Shaping a minibinder against an Actinomycetota nicotinamidase

Target nicotinamidase: MSNALIVVDVQVDFCEGGSLGVGGGNDVAEKLAKMLELQDYDHVVATRDHHIDPGSHFSDNPVFVDSWPPHCVVGTDGQQLHEAIRGFGFEAVFDKGSYEAAYSGFEGTIGGTSEGQGLEDWLREHGVEDVDVCGIATDYCVRQTALDAAKAGFTTSVLGSLSAPIHPENLAELADEFVEAGVAYNG

Starting 64-residue minibinder: QKRKEEIKEAYKEFLKYKREYFKEVAEDFKKNGDDNEDDLIKFYLEQQKQVKYVQRKYLEFKKQ

In silico complex, binder last:
């Protein structure tokens, strides 16, 4: 019986000062850096937005629901993992959204191509049955990754204290959604 | 059935309680100084194990 931690999208562009900075992003990255030295998970992996040409996901006039300013573009510093966790040595990194919008880490592959191993296959290959999910943003990529993990049959939890939301006012409603999906949302 | 709804509501309240409880503990750590940051993280990880234990019991019940 094996468990994994999935660190979702803790990237420079999603933190304060980045092109799509989320309030509390730097704080999450610093807390994660410390937690990663103290944790005892069997496996620790990360996901990243990995945008080459994601179409209408990028917009000059974004509505911040399903269109956004350019962010996490391959080849830029903004796409890199936050400096605080960059040196951790994640066992695998799953890159998503090369040519389309992608929110769930389950849309990611090693190397960001359709030929790379996907997150679900990786987890099953390593005998993982239990996952904890954290990162940026609680109500977007973290949410979608956790819901997809639960649908795939993983016992799933979200680490709220190690996650940053775009819309903190929506977290009560999100907590109800997680209960209905069987996801444990810890604070 | 009524019993299933009662158990789900208890589980939901347990999770809400755990979130609120950790928030209070974290605030107390801040008031008493920042030297306990590693201890706060260890405490959180222990709380998470308890949350996962209760979650597994709830999911087993839900299958019945």
């Amino acid at each position: 019986m094996s468990n994994a931690l999935i660190v979702v999208d803790v990237q420079v562009d999603f933190c304060e000062g980045g092109s799509l900075g989320v309030g509390g992003g730097n704080d999450v990255a610093e807390k994660l850096a410390k937690m990663l030295e103290l944790q005892d998970y069997d496996h620790v992996v990360a996901t990243r937005d990995h945008h080459i040409d994601p179409g209408s996901h990028f917009s000059d006039n974004p509505v911040f629901v399903d269109s956004w300013p350019p962010h996490c573009v391959v080849g830029t510093d903004g796409q890199q993992l936050h400096e605080a966790i960059r040196g951790f040595g994640f066992e695998a990194v799953f890159d998503k959204g090369s040519y389309e919008a992608a929110y769930s880490g389950f849309e990611g592959t090693i190397g960001g191509t359709s030929e790379g191993q996907g997150l679900e296959d990786w987890l099953r290959e390593h005998g993982v049955e239990d996952v904890d999910v954290c990162g940026i943003a609680t109500d977007y990529c973290v949410r979608q990754t956790a819901l997809d993990a639960a649908k795939a049959g993983f016992t799933t939890s979200v680490l709220g204290s190690l996650s940053a939301p775009i819309h903190p006012e929506n977290l009560a409603e999100l907590a109800d959604e997680f209960v209905e999906a069987g996801v444990a949302y810890n604070g | 059935q009524k019993r299933k709804e009662e158990i789900k509501e208890a589980y939901k309240e347990f999770l809400k309680y755990k979130r609120e409880y950790f928030k209070e503990v974290a605030e107390d750590f801040k008031k008493n100084g920042d030297d306990n940051e590693d201890d706060l993280i260890k405490f959180y990880l222990e709380q998470q194990k308890q949350v996962k234990y209760v979650q597994r019991k709830y999911l087993e019940f839900k299958k019945q």

Two binder helices cover the site. The first lies along target D176, V179, E180 and the stretch from A184 to G187. The second runs from a largely nonpolar patch at target K34, M35 and L38 to strands bearing the acidic D130 and D132. All structures and effects on binding here are computational estimates, untested by experiment. Each round makes substitutions in the working design, the best binder so far, and is compared with it.

What do L15Q, E37L, Q47E and V51S do to the starting design?

Result: The variant underperforms in silico and is set aside. On the first helix, L15 rests against target A184, while on the second, V51 meets target N186. Their polar replacements only graze the surface, so lost nonpolar contact is a plausible cause. L37 still reaches target K34, and E47 has no stable partner.

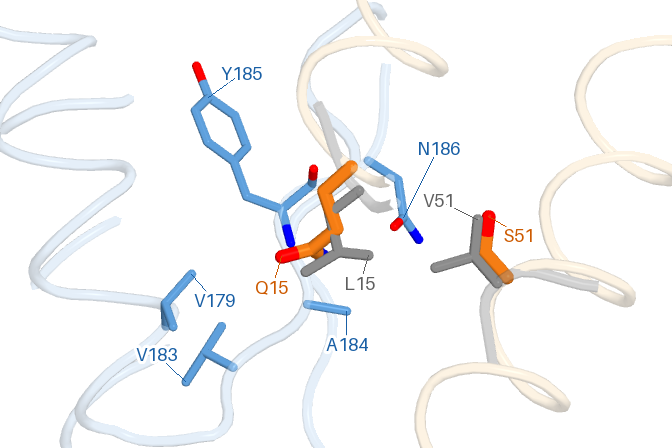
L15Q and V51S near target A184 and N186, with old side chains gray, new ones orange and target residues blue. Only one of the repeated predictions is pictured each time, with dashes for its possible hydrogen bonds; the text goes by what most predictions agree on, which may be fewer bonds.

How does the second helix take I41M and Y44W?

Result: The pair is predicted to weaken binding and is dropped. M41 keeps isoleucine's contacts with target K34, M35 and L38. W44 loses tyrosine's contact with target N186 and its hydrogen bond to the target G160 backbone, and binder Q48 loses its bonds to target D132 and S157. The larger ring may disturb the local fit.

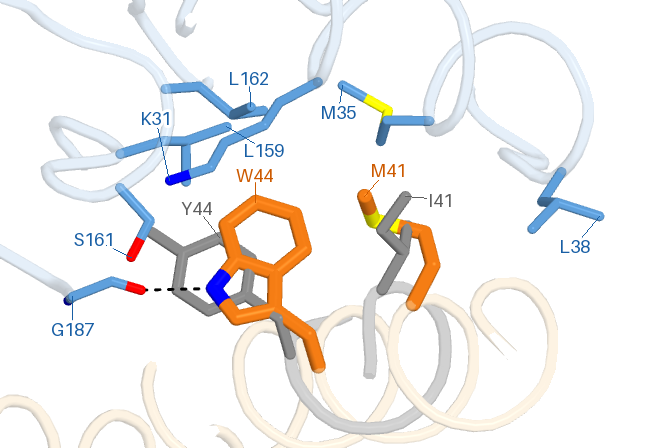
Y44W and I41M beside target M35, L38, L159 and L162.

What follows from I7A together with D38E?

Result: This variant outperforms the start in silico and becomes the working design. Position 7 has no lasting target contact with either residue, and E38 leans on target L38 as aspartate does. The contacts leave the gain unexplained, though both new residues generally suit helices better than the old ones.

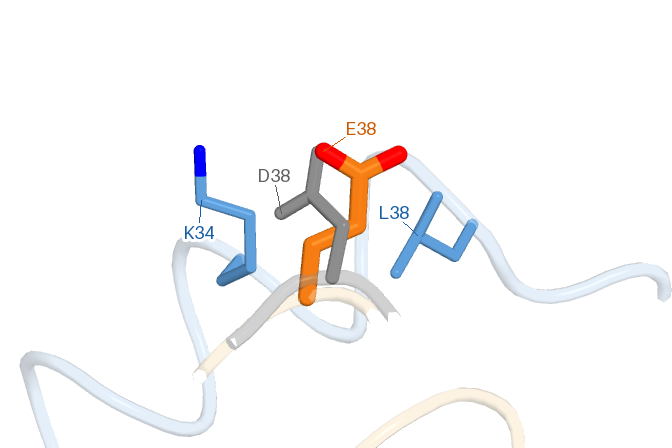
D38E beside target K34 and L38.

How do F22L and K49M fare?

Result: The calculation disfavors them, and neither is kept. The smaller L22 meets target G187 instead of S161, while binder Y44 loses its hold on target L159, G160 and L162. An aromatic ring at 22 may help support this corner. M49 gives up lysine's faint contact with target D40.

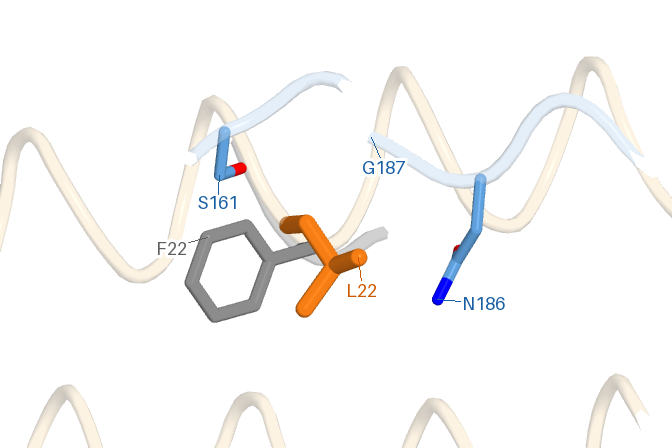
F22L near target S161, N186 and G187.

What is the effect of F22Y, E38D, K52R and R56K?

Result: The set is predicted to be neutral, so the working design stands. Y22 stays against target S161, and D38 adds a salt bridge to target K34. R52 keeps the bridge to target D132 but loses the one to D130, which K56 still pairs with. Both also touch target T155. Preserving positive charge beside these acids probably makes the exchange tolerable.

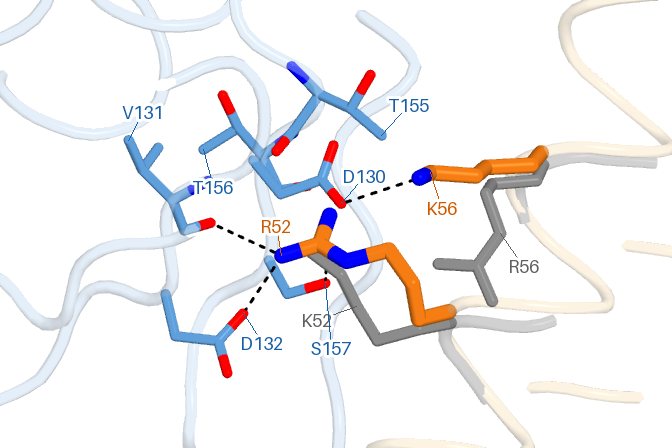
K52R and R56K near target D130, D132 and T155.

What happens with K12R, L15M, E37L and K42H?

Result: Predicted binding is about the same, and none is adopted. R12 extends lysine's pairing with target D176 to include E180. M15 preserves nonpolar contact with target A184, L37 settles against target K34, and H42 stays on target L38. The added contacts bring no net benefit.

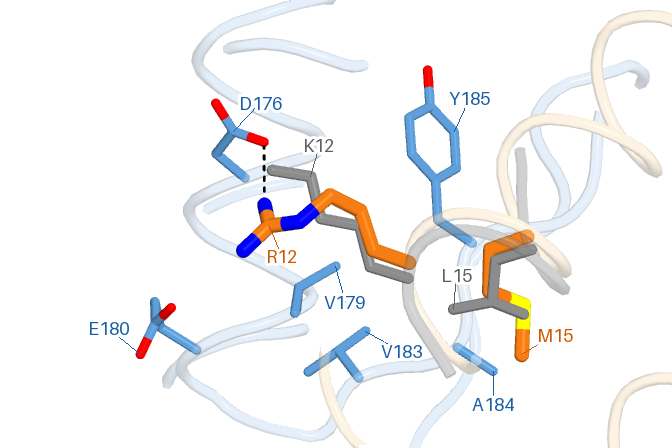
K12R and L15M near target D176, E180 and A184.

How does the design respond to L15Y and Q55N?

Result: Binding is predicted to weaken sharply, and the pair is discarded. The shorter N55 keeps glutamine's hydrogen bond to the target G182 backbone but no longer reaches target T155 or the T156 backbone. Y15 still touches target A184, though its ring may be too bulky there. Either could be responsible.

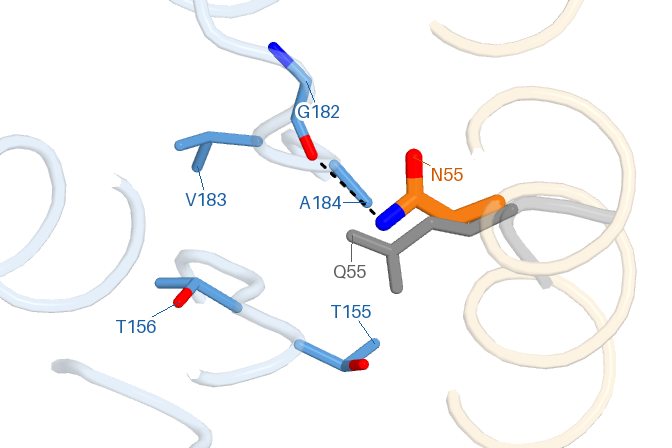
Q55N near target T155, T156, G182 and A184.

What do F22Y and K52R do as a pair?

Result: They make little difference in silico and are not retained. Y22 holds phenylalanine's contact with target S161. R52 again trades the salt bridge to target D130 for a hydrogen bond to the target T155 backbone, while keeping D132. The gain and loss may roughly cancel.

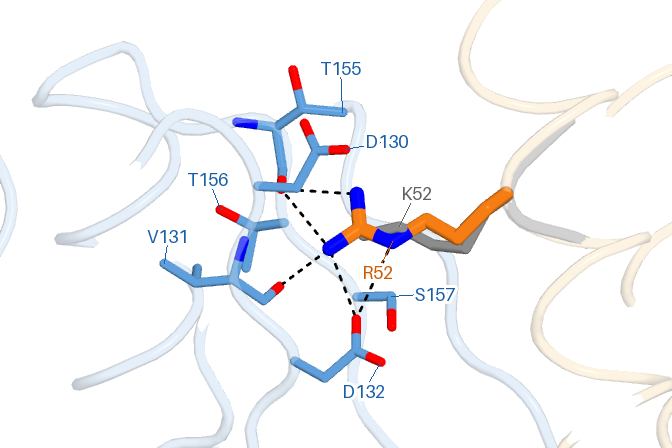
K52R near target D130, D132 and T155.

What comes of R19M, I41E, Q47M and K52R?

Result: The calculation strongly disfavors this set, which is rejected. The binder cannot be placed reliably, so its new contacts are unknown. K52R is tolerated in earlier rounds, and Q47 only brushes target N186. Likelier causes are I41E, which puts a charge where isoleucine meets target M35 and L38, and R19M, which removes the arginine that bonds to the target Y185 backbone.

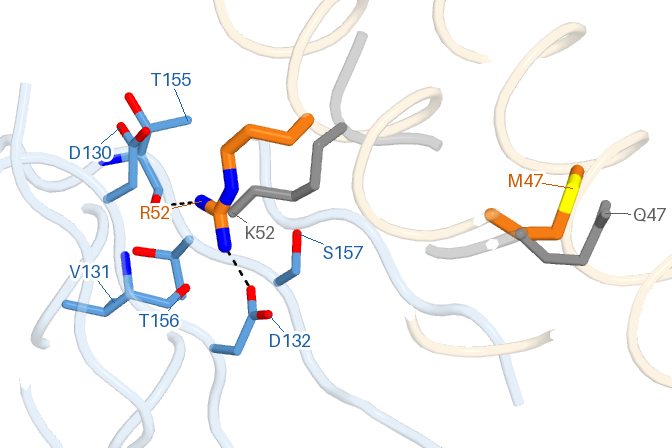
K52R and Q47M, with target D130, D132 and T155.

How do K18Q and K30A on the first helix compare?

Result: They are predicted to be neutral, leaving the working design unchanged. Position 18 only skims target N186 with either residue, and position 30 has no consistent partner. Neither lysine appears to contribute much.

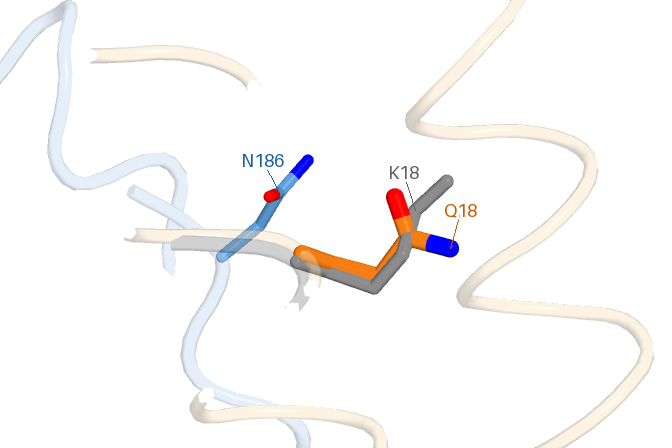
K18Q beside target N186.

What about Y11F, Y44L, K52R and R56K?

Result: Together they are predicted to strengthen binding, and all four enter the working design. Without tyrosine's hydroxyl, F11 makes firmer contact with target A184. L44 retains only target L162, giving up the ring's wider contacts and backbone hydrogen bonds. R52 now bridges both target D130 and D132 and bonds to S157, while K56 pairs with D130. Since K52R and R56K belong to an earlier neutral set, Y11F or Y44L may make the difference, but neither is tested alone.

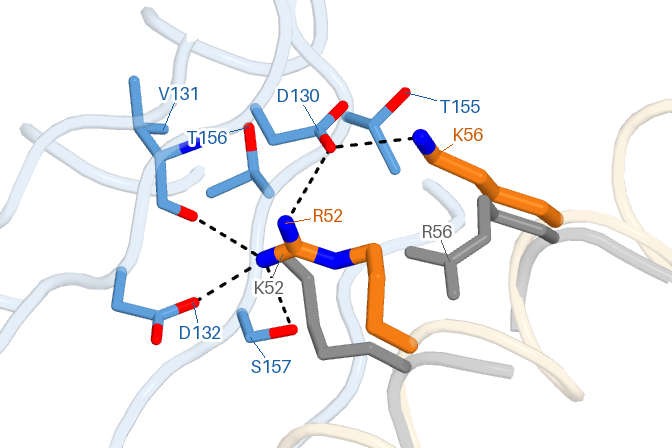
K52R and R56K near target D130, D132, T155 and S157.

What do K18Q and D35N change?

Result: The calculation shows no clear preference, and neither is carried forward. Q18 again just grazes target N186. Position 35, in the binder's loop, forms no lasting target contact whether charged or neutral.

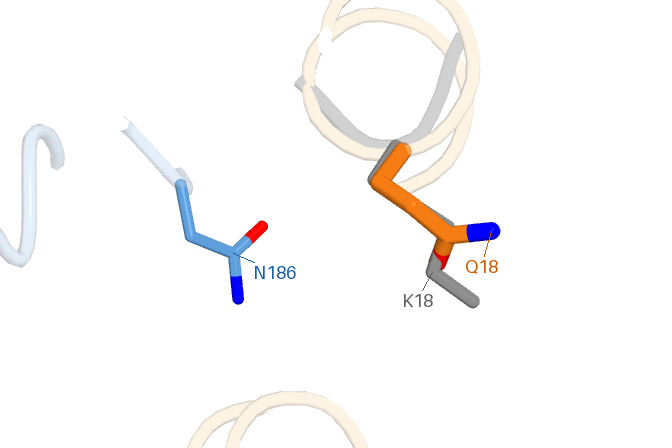
K18Q next to target N186.

How do F22Y and G33S perform?

Result: In silico they roughly match the working design, which stays. Y22 keeps phenylalanine's contacts with target S161 and G187, and its hydroxyl allows a hydrogen bond to S161. That bond may merely replace one to water. Loop position 33 remains free of stable target contact.

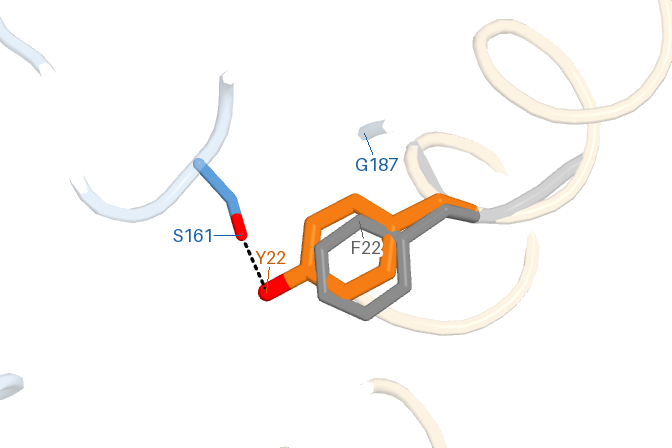
F22Y beside target S161 and G187.

What is the outcome of L15H and Q47R?

Result: They are predicted to be strongly deleterious and are left out. H15 touches target Y185 as well as A184, but binder F11 shifts from target A184 to V179, and binder R19 loses its bond to the target Y185 backbone. A polar ring at 15 may unsettle its neighbors. R47, like glutamine, only brushes target N186, although its charge could matter.

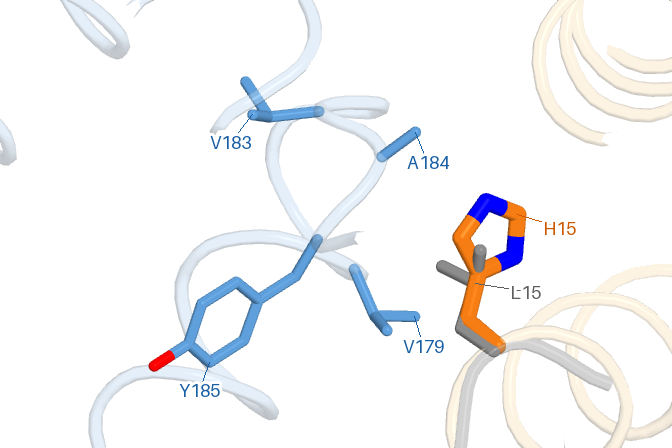
L15H near target V179, A184 and Y185.

How do K12F, E37R, K42A and Q55K work together?

Result: The variant underperforms in silico by a wide margin and is dropped. F12 still touches target V179 but cannot form lysine's salt bridge to D176, and binder K8 loses target E180. R37 leaves target K34, perhaps through charge repulsion, and the short A42 scarcely reaches target L38. K55 loses target A184 and the bond to the G182 backbone. The cost may be spread across these losses.

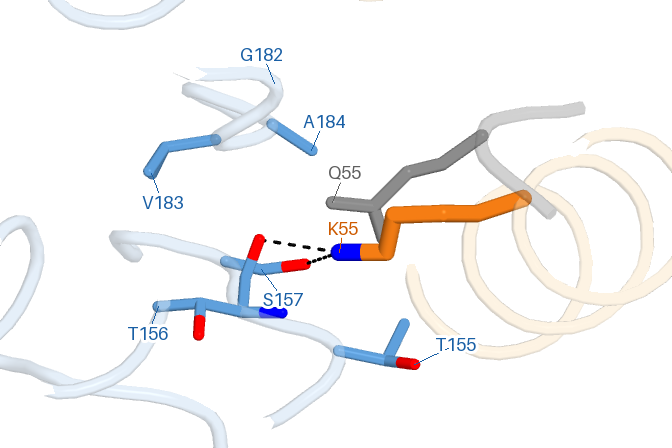
Q55K near target T156, S157, G182 and A184.

What do F22Y, E38K, L45V and K56Q bring?

Result: They are predicted to diminish binding and are not kept. The shorter V45 retains target M35 but loses L38 and Q39, and uncharged Q56 gives up the salt bridge to target D130. These are the likelier causes, since F22Y is tolerated elsewhere and K38 still touches target L38 while pairing with the binder's own E37.

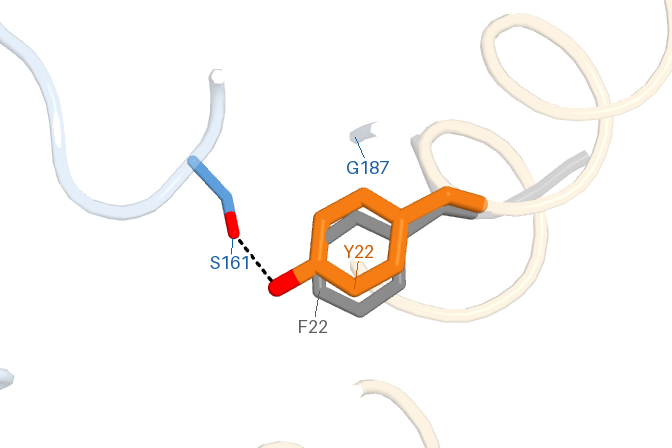
F22Y against target S161 and G187.

The best design overall carries I7A, Y11F, D38E, Y44L, K52R and R56K. It outperforms the start in silico, and its interface is modeled with confidence.

Final design: QKRKEEAKEAFKEFLKYKREYFKEVAEDFKKNGDDNEEDLIKFLLEQQKQVRYVQKKYLEFKKQ

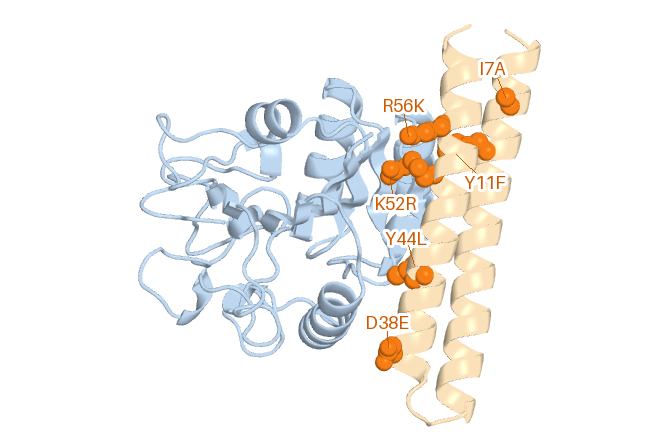
The final complex, with the target pale blue, the binder pale orange and side chains that differ from the start as orange spheres.

What does this target want from a binder? The predictions favor nonpolar side chains at binder I41 and L45 over target M35 and L38, and F11 with leucine or methionine at 15 over target A184. They accept phenylalanine or tyrosine at 22 beside target S161, and leucine suffices at 44 against target L162. They favor positive residues at 8 and 12 facing target E180 and D176, and at 52 and 56 facing target D130 and D132. Binder R19, Q48 and Q55 supply hydrogen bonds along the target's strands.

Disfavored variants include those with rings or polar groups at 15, a charge at 41, tryptophan at 44, a shorter residue at 45, a replacement for R19 or Q55, or no positive charge at 12 or 56. Each of these comes with other substitutions, so the individual warnings remain inferences.